This site asks a binder to satisfy two kinds of chemistry at once. On the target, a cysteine peptidase family C39 domain-containing protein from Acinetobacter, a loop rich in lysine and arginine lies near a patch of aromatic side chains bordered by small polar ones. A partner has to accommodate the charges and cover the rings without stranding polar groups away from water. All structures and outcomes here are computed predictions, and real binding may differ.

Target sequence: MSIKVKRIIQEDSTGCGLACVAMITNLTYSEVKKEAIKRSIIKPSKSFYTTSNNLIRLLSILDVQAKKGRAVKKWESIKSLSIVAINFREKSNTWHWVVYVPDTNIGYVLDPNKKIKTEKRVDLSRMALRSYIPIVV

The starting design, a helical minibinder of 94 residues: QETEEEEEFEELLNEVQDRFFDYADEKGLDEDEVEFNKMKFLSKFSDEDPREFSEALAAVLNRSPEKAYEAFMAAGKAPRGDAAYEIEKLRRLA

Folding the sequences together gives this model.
Amino acid sequence: MSIKVKRIIQEDSTGCGLACVAMITNLTYSEVKKEAIKRSIIKPSKSFYTTSNNLIRLLSILDVQAKKGRAVKKWESIKSLSIVAINFREKSNTWHWVVYVPDTNIGYVLDPNKKIKTEKRVDLSRMALRSYIPIVV
Amino acid sequence: QETEEEEEFEELLNEVQDRFFDYADEKGLDEDEVEFNKMKFLSKFSDEDPREFSEALAAVLNRSPEKAYEAFMAAGKAPRGDAAYEIEKLRRLA
């Protein structure tokens, strides 16, 4: 598959999941956020954190099929374009969403956090892997 | 060898996860809460020996979903350093 996925920066501090959907659907962050609010995936105004089920439903609304979220220990186990949960923080029950693009050589991460300067992250061992949502392409 | 054991662990963990989502749906539990507890579980057991942990997970799959879910939740709440104790609890409750 030669679908280009371009890094999109989250526009809300809690919007990493929405930005990942924007990357997958090739829509703007604002377009995805509006649809998520319109379809009651997220509430307007306060927090835009998402669960894997929120993202799967939003992707489906935007005509992209995804599989159930899956536990994973190694990046090598992720064989397809995916939205990946990293860096779970138990005290707040939060984690960060990124897009992972596998490659026969070295896969890379598109991180929607504006503080990340690197367009395509390959420092995979520095990201505490937890789960992934495979995208059906 | 190591790769095969890790693949078996991931497969079993995902079977347990699927069973817990089915249980949550059957009992009307909040899907978001189930995912939060899955993440807590993963954070507690990410460094465990895949072979030993896989045996505990397989035993859970042979028990009632309610008791397996309760053991899973208890394991996620365990203090750091008690992973072996929590693995044995999963095996016994399953």
């Amino acid at each position: 598959m030669s679908i280009k996925v371009k890094r999109i920066i989250q526009e809300d501090s809690t919007g990493c999941g929405l930005a990942c959907v924007a990357m997958i659907t090739n829509l703007t962050y604002s377009e995805v956020k509006k649809e998520a609010i319109k379809r009651s995936i997220i509430k307007p105004s306060k927090s835009f954190y998402t669960t894997s089920n929120n993202l799967i439903r939003l992707l489906s609304i935007l005509d992209v099929q995804a599989k159930k979220g899956r536990a994973v220990k190694k990046w090598e186990s992720i064989k397809s374009l995916s939205i990946v949960a990293i860096n779970f923080r138990e005290k707040s029950n939060t984690w960060h969403w990124v897009v992972y693009v596998p490659d026969t050589n070295i896969g890379y991460v598109l991180d929607p956090n504006k503080k990340i300067k690197t367009e395509k992250r390959v420092d995979l061992s520095r990201m505490a892997l937890r789960s992934y949502i495979p995208i059906v392409v | 060898q190591e790769t095969e054991e890790e693949e078996e662990f991931e497969e079993l963990l995902n079977e347990v996860q699927d069973r817990f989502f089915d249980y949550a749906d059957e009992k009307g539990l909040d899907e978001d809460e189930v995912e939060f507890n899955k993440m807590k579980f993963l954070s507690k057991f990410s460094d465990e020996d895949p072979r030993e942990f896989s045996e505990a997970l397989a035993a859970v799959l042979n028990r009632s979903p309610e008791k397996a879910y309760e053991a899973f939740m208890a394991a996620g709440k365990a203090p750091r350093g008690d992973a072996a104790y929590e693995i044995e609890k999963l095996r016994r409750l399953a």

The binder's first helix follows the target's basic loop, K68 to K74, while its second crosses target T51, S52, F88 and W95. Each mutant is built on and compared with the working design, the best one so far.

## Mutant 1: N14P

N14P, in the first helix, weakens predicted binding. The asparagine lies against target R70 and A71 and hydrogen-bonds to the A71 backbone, whereas the mutant cannot be placed reliably on the target. Proline cannot make that bond and probably distorts the helix too.

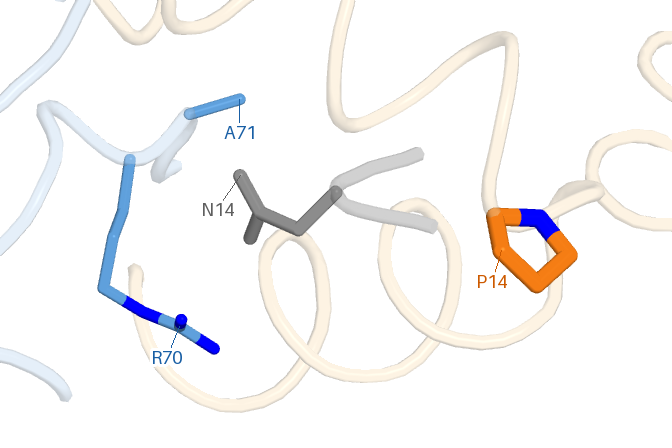
N14P near target R70 and A71, overlaid on the earlier pose, with the old side chain gray, the new one orange and target residues blue. These views use one predicted model apiece and draw its polar contacts as dashes; only those that persist from model to model count as bonds in the text.

## Mutant 2: E35R

Predicted binding is weaker with E35R, in the second helix. The glutamate touches target T51, S52 and W95 and hydrogen-bonds to both the side chain and backbone of S52. Arginine leaves the binding mode uncertain, plausibly because a long donor replaces an acceptor.

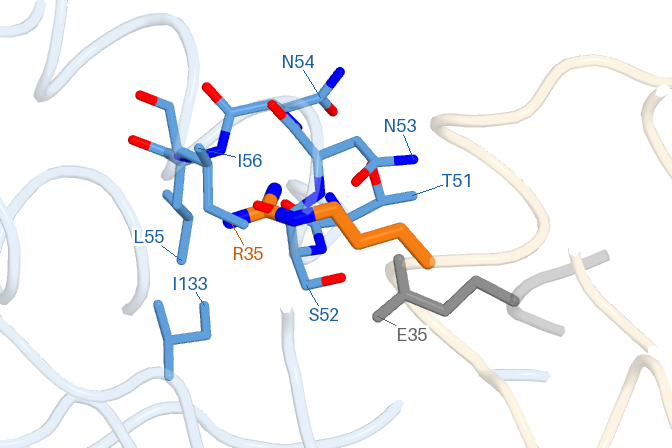
E35R overlaid on the earlier pose, near target T51, S52, N53 and I56.

## Mutant 3: D32N and M39F

Together, D32N and M39F give weaker predicted binding. Both are in the second helix, where D32 rests on target T51 and M39 on F88 and W95. No dependable complex emerges, and the two effects cannot be separated here.

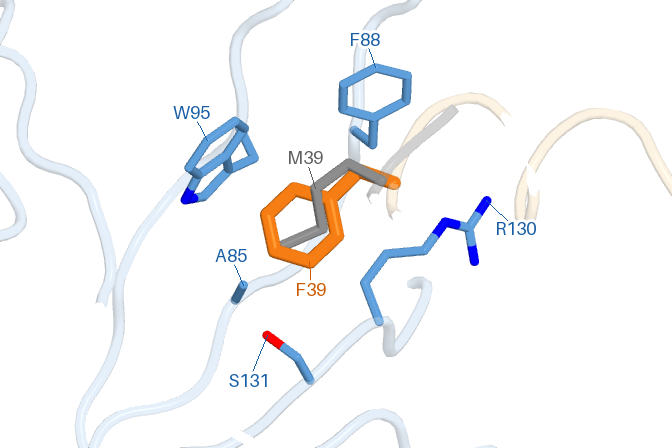
M39F among target F88, W95 and R130.

## Mutant 4: E35M

E35M lowers predicted binding and leaves the docking uncertain. Methionine is close to glutamate in size and could in principle cover target W95, but it has no oxygens to offer S52. Filling the space is apparently not enough.

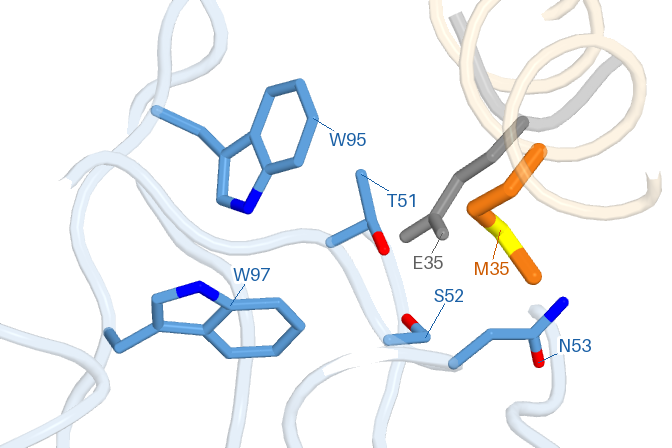
E35M beside target T51, S52 and W95.

## Mutant 5: M39F and A59I

Pairing M39F with A59I also weakens predicted binding, with no settled placement. Binder A59, in the third helix, has no consistent target contact. Suspicion falls on M39 and its fit against the target's rings, although isoleucine could disturb the binder's own fold.

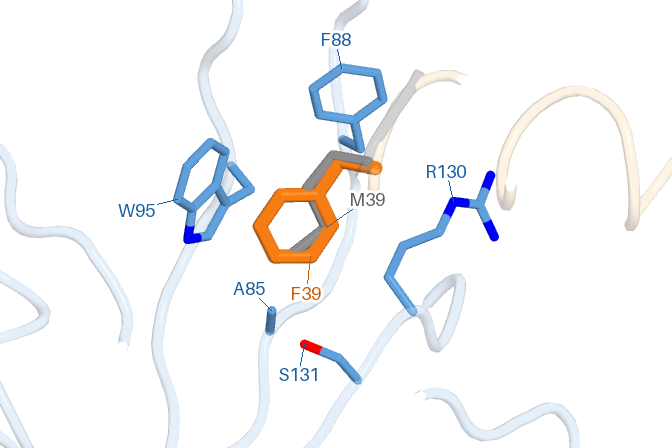
M39F with target A85, F88 and W95.

## Mutant 6: N14D

With N14D, predicted binding is weaker and the complex poorly defined. An acid next to target R70 looks attractive, but aspartate lacks asparagine's amide NH2. If that group donates the hydrogen bond to the A71 backbone, the added charge would be a poor trade.

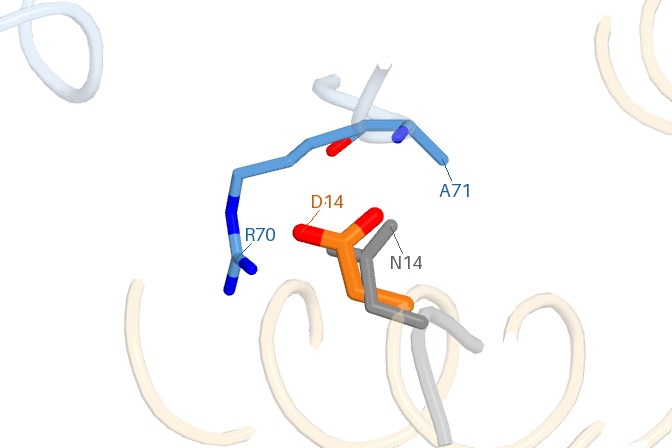
N14D overlaid on the earlier pose, beside target R70 and A71.

## Mutant 7: E10D and N14E

The first-helix pair E10D and N14E reduces predicted binding. E10 touches target V72 and hydrogen-bonds to S77 and the K73 backbone. Aspartate may fall short of these partners, while glutamate at 14 again removes the amide. Either could explain why no clear pose is found.

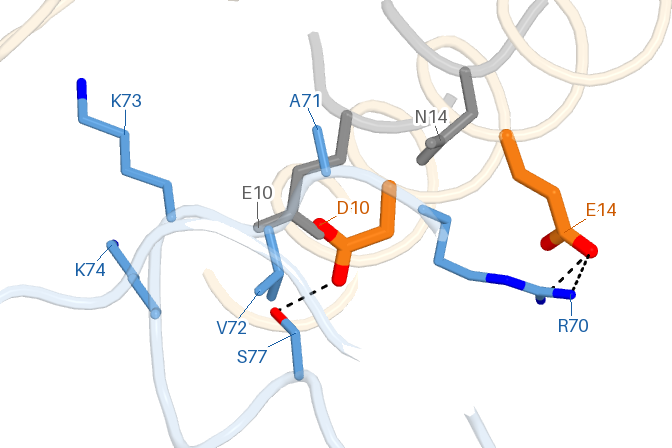
E10D and N14E along target R70 to K74 and S77.

## Mutant 8: E31D and E35Q

E31D with E35Q is predicted to bind more weakly. Binder E31, in the second helix, hydrogen-bonds to target N53 and forms a salt bridge with R57. One mutation shortens that reach and the other neutralizes the carboxylate facing S52. The docking becomes unreliable, and either may be responsible.

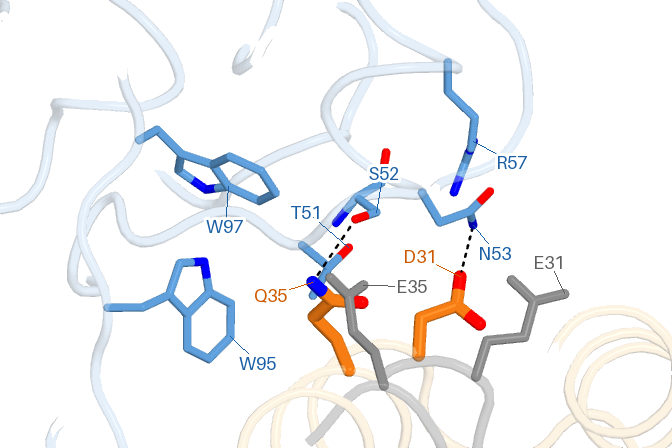
E35Q and E31D near target S52, N53 and R57.

## Mutant 9: E35F and E48A

Weaker predicted binding follows E35F and E48A, again without a trustworthy pose. Binder E48, in the third helix, makes no regular target contact. The likelier cause is phenylalanine, which cannot replace the hydrogen bonds to target S52.

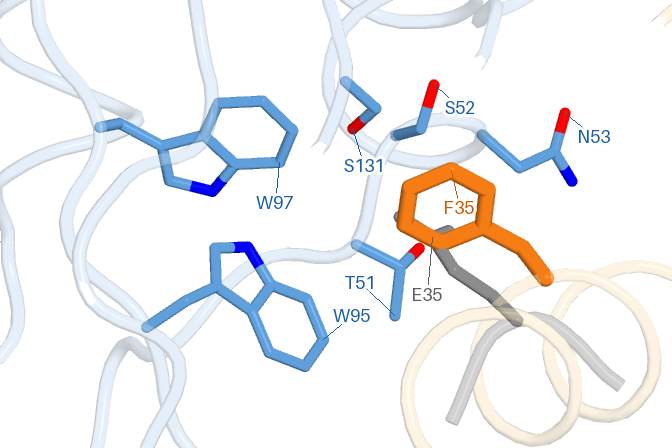
E35F near target S52, W95 and W97.

## Mutant 10: F9S and K44H

F9S and K44H together weaken predicted binding. F9, in the first helix, lies against target K73, while K44, in the second, only grazes E90. Serine offers little cover for the hydrocarbon part of a lysine, which may explain the uncertain docking, but histidine could contribute.

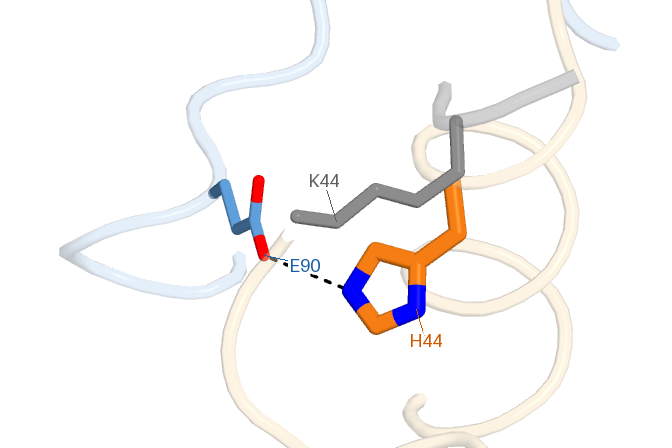
K44H beside target E90.

## Mutant 11: D32T and M39L

Predicted binding drops with D32T and M39L, and the binder finds no clear position. Leucine stays hydrophobic, but its branch may fit target F88 and W95 less well than a flexible methionine. The simultaneous change opposite target T51 leaves that unproven.

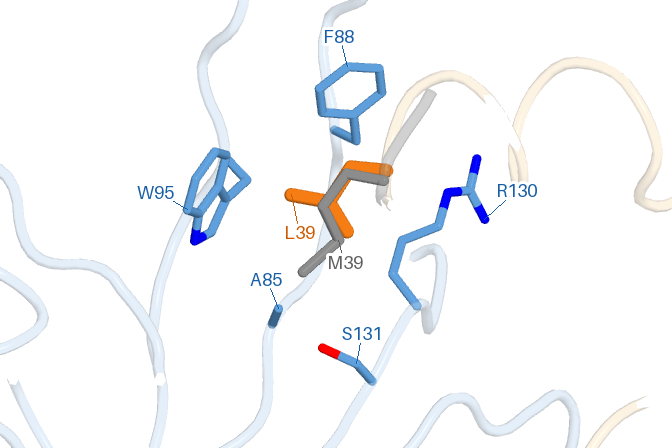
M39L among target F88, W95 and R130.

## Mutant 12: E10D and E35A

Combining E10D and E35A yields weaker predicted binding and an ill-defined complex. Alanine cannot hydrogen-bond to target S52 through its side chain, and aspartate has less reach toward K73 and S77. Both helices may lose their grip. The starting sequence remains the working design.

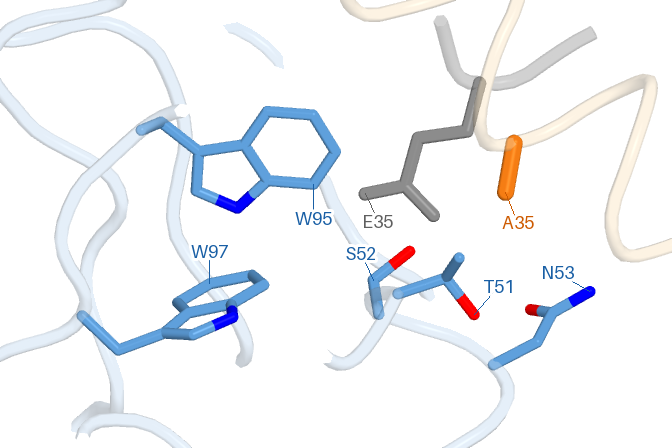
E35A beside target T51, S52 and W95.

## Mutant 13: K40R

K40R, in the second helix, strengthens predicted binding. Lysine touches target F88 and E90, while arginine keeps F88 and hydrogen-bonds to N93. Its broad guanidinium probably reaches further while preserving the charge. Binder E10 also gains contact with target K73. This becomes the working design.

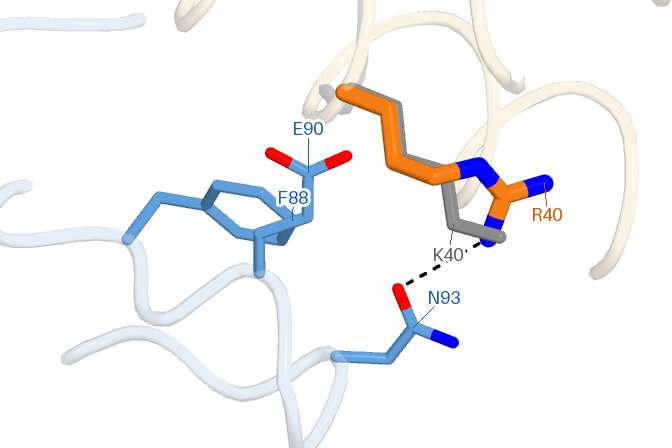
K40R with target F88, E90 and N93.

## Mutant 14: E6D and P50L

Predicted binding is much stronger with E6D and P50L. In the working design, first-helix E6 only brushes target K74, whereas aspartate sits against it and forms a salt bridge. Binder position 50, in the third helix, goes from no regular contact to a slight touch on target K73.

Elsewhere, binder E10 gains a hydrogen bond to the K74 backbone, L13 meets K73, and D47 forms a salt bridge with K73. Binder Q17 loses its bond to the G69 backbone, and E35 its contact with T51. The binder seems to settle more closely around the two lysines, though neither mutation can be credited alone. Both are carried forward.

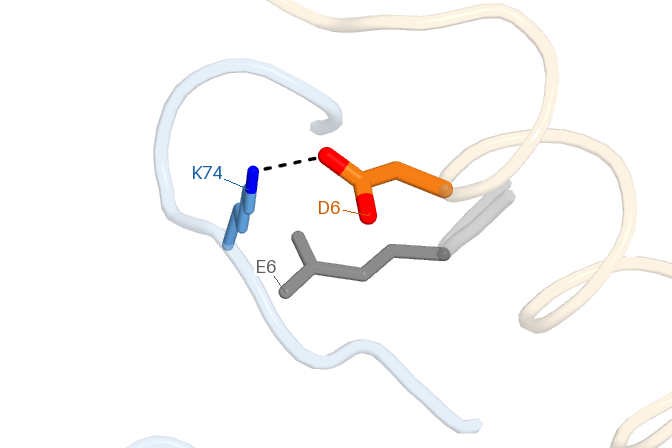
E6D beside target K74.

## Mutant 15: M39F

On its own, M39F makes predicted binding much weaker. The methionine now contacts target R130 as well as F88 and W95, and replacing it leaves no credible pose. A rigid ring probably cannot follow the space that an unbranched chain fills, which would also fit the leucine result.

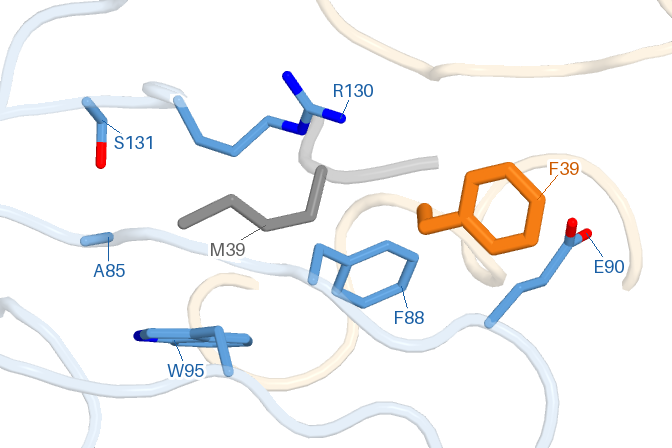
M39F overlaid on the earlier pose, among target F88, W95 and R130.

## Mutant 16: E2L and F9L

E2L and F9L give stronger predicted binding. Position 2, in the binder's N-terminal loop, previously had no stable contact, and leucine now lies against target K74 and E76. L9 keeps the contact with K73, so a ring is not essential there. Binder Q17 regains its bond to the G69 backbone, and D18 gains a salt bridge with R70. Extra nonpolar cover may explain the improvement, but the mutations are not tested separately. Both enter the working design.

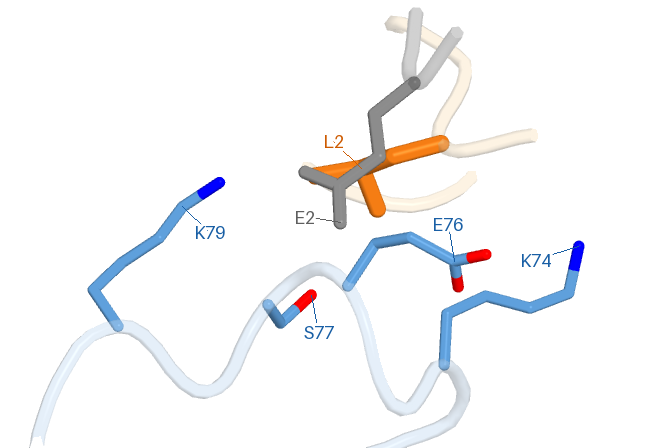
E2L near target K74, E76, S77 and K79.

## Mutant 17: K44E

Reversing a charge with K44E weakens predicted binding. The lysine by now forms a salt bridge with target E90, and glutamate puts like charges close together. Binder R80 moves in to pair with E90, apparently without making up the loss. Binder R40 also loses contact with E90, as does L13 with K73.

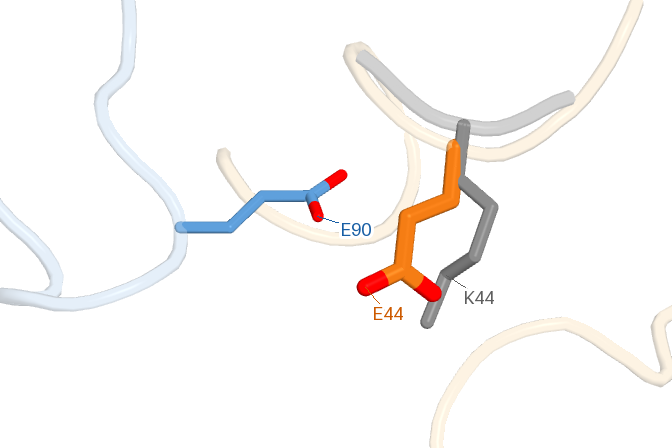
K44E facing target E90.

## Mutant 18: D18Y and K38V

With D18Y and K38V, predicted binding is far weaker. D18, in the first helix, forms salt bridges with target K68 and R70. Tyrosine still touches K68 and hydrogen-bonds to the G69 backbone, but brings no charge. In the second helix, K38 skims target A71 and S131, and valine only A71. The binder's D6 salt bridge to K74 and R40 contact with E90 also disappear. Lost charge pairing is the likely cause, though valine, a poor helix former, may share the blame.

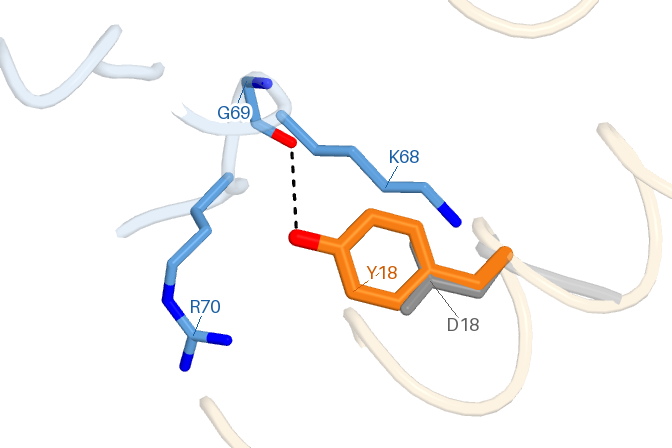
D18Y beside target K68, G69 and R70.

## Mutant 19: S43W

S43W, in the second helix, is predicted to weaken binding. Serine touches target F88, and tryptophan reaches both F88 and E90. However, binder R40 loses its contact with E90 and K44 its salt bridge. The indole appears to crowd out better partners.

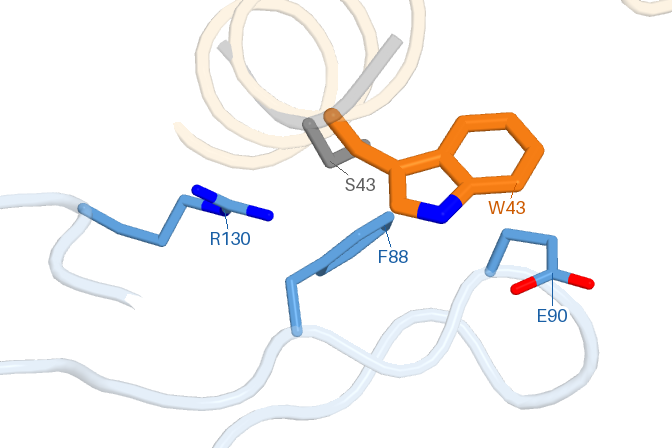
S43W with target F88, E90 and R130.

## What this target wants

The best design overall is mutant 16, which carries E2L, E6D, F9L, K40R and P50L. Its modelled interface is confident, and its predicted binding is much stronger than that of the starting design.

Final sequence: QLTEEDEELEELLNEVQDRFFDYADEKGLDEDEVEFNKMRFLSKFSDEDLREFSEALAAVLNRSPEKAYEAFMAAGKAPRGDAAYEIEKLRRLA

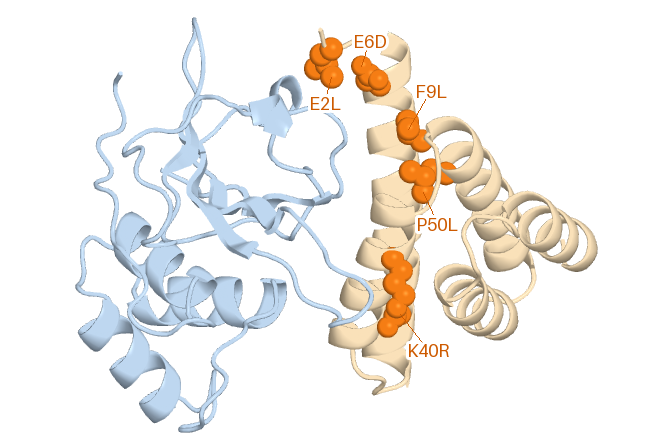
The final complex, with the target pale blue, the binder pale orange and side chains that differ from the start as orange spheres.

Along the target's basic loop, the predictions favor acids for the charged tips and aliphatic side chains for the stems. Binder D6, D47 and D18 pair with target K74, K73 and K68/R70 respectively, while leucines at 2, 9 and 13 cover the K73 and K74 region. The loop's backbone takes hydrogen bonds from binder E10, N14 and Q17, and position 14 does better with its amide than with an acid.

Across the aromatic patch, the predictions favor glutamate at binder position 35 for target S52, and flexible methionine at 39 against F88, W95 and R130. Around target E90 they favor arginine at 40, lysine at 44 and a small residue at 43.

They disfavor proline at 14, losing the carboxylate at 35 and probably at 18, rings at 39 or 43, and negative charge facing target E90.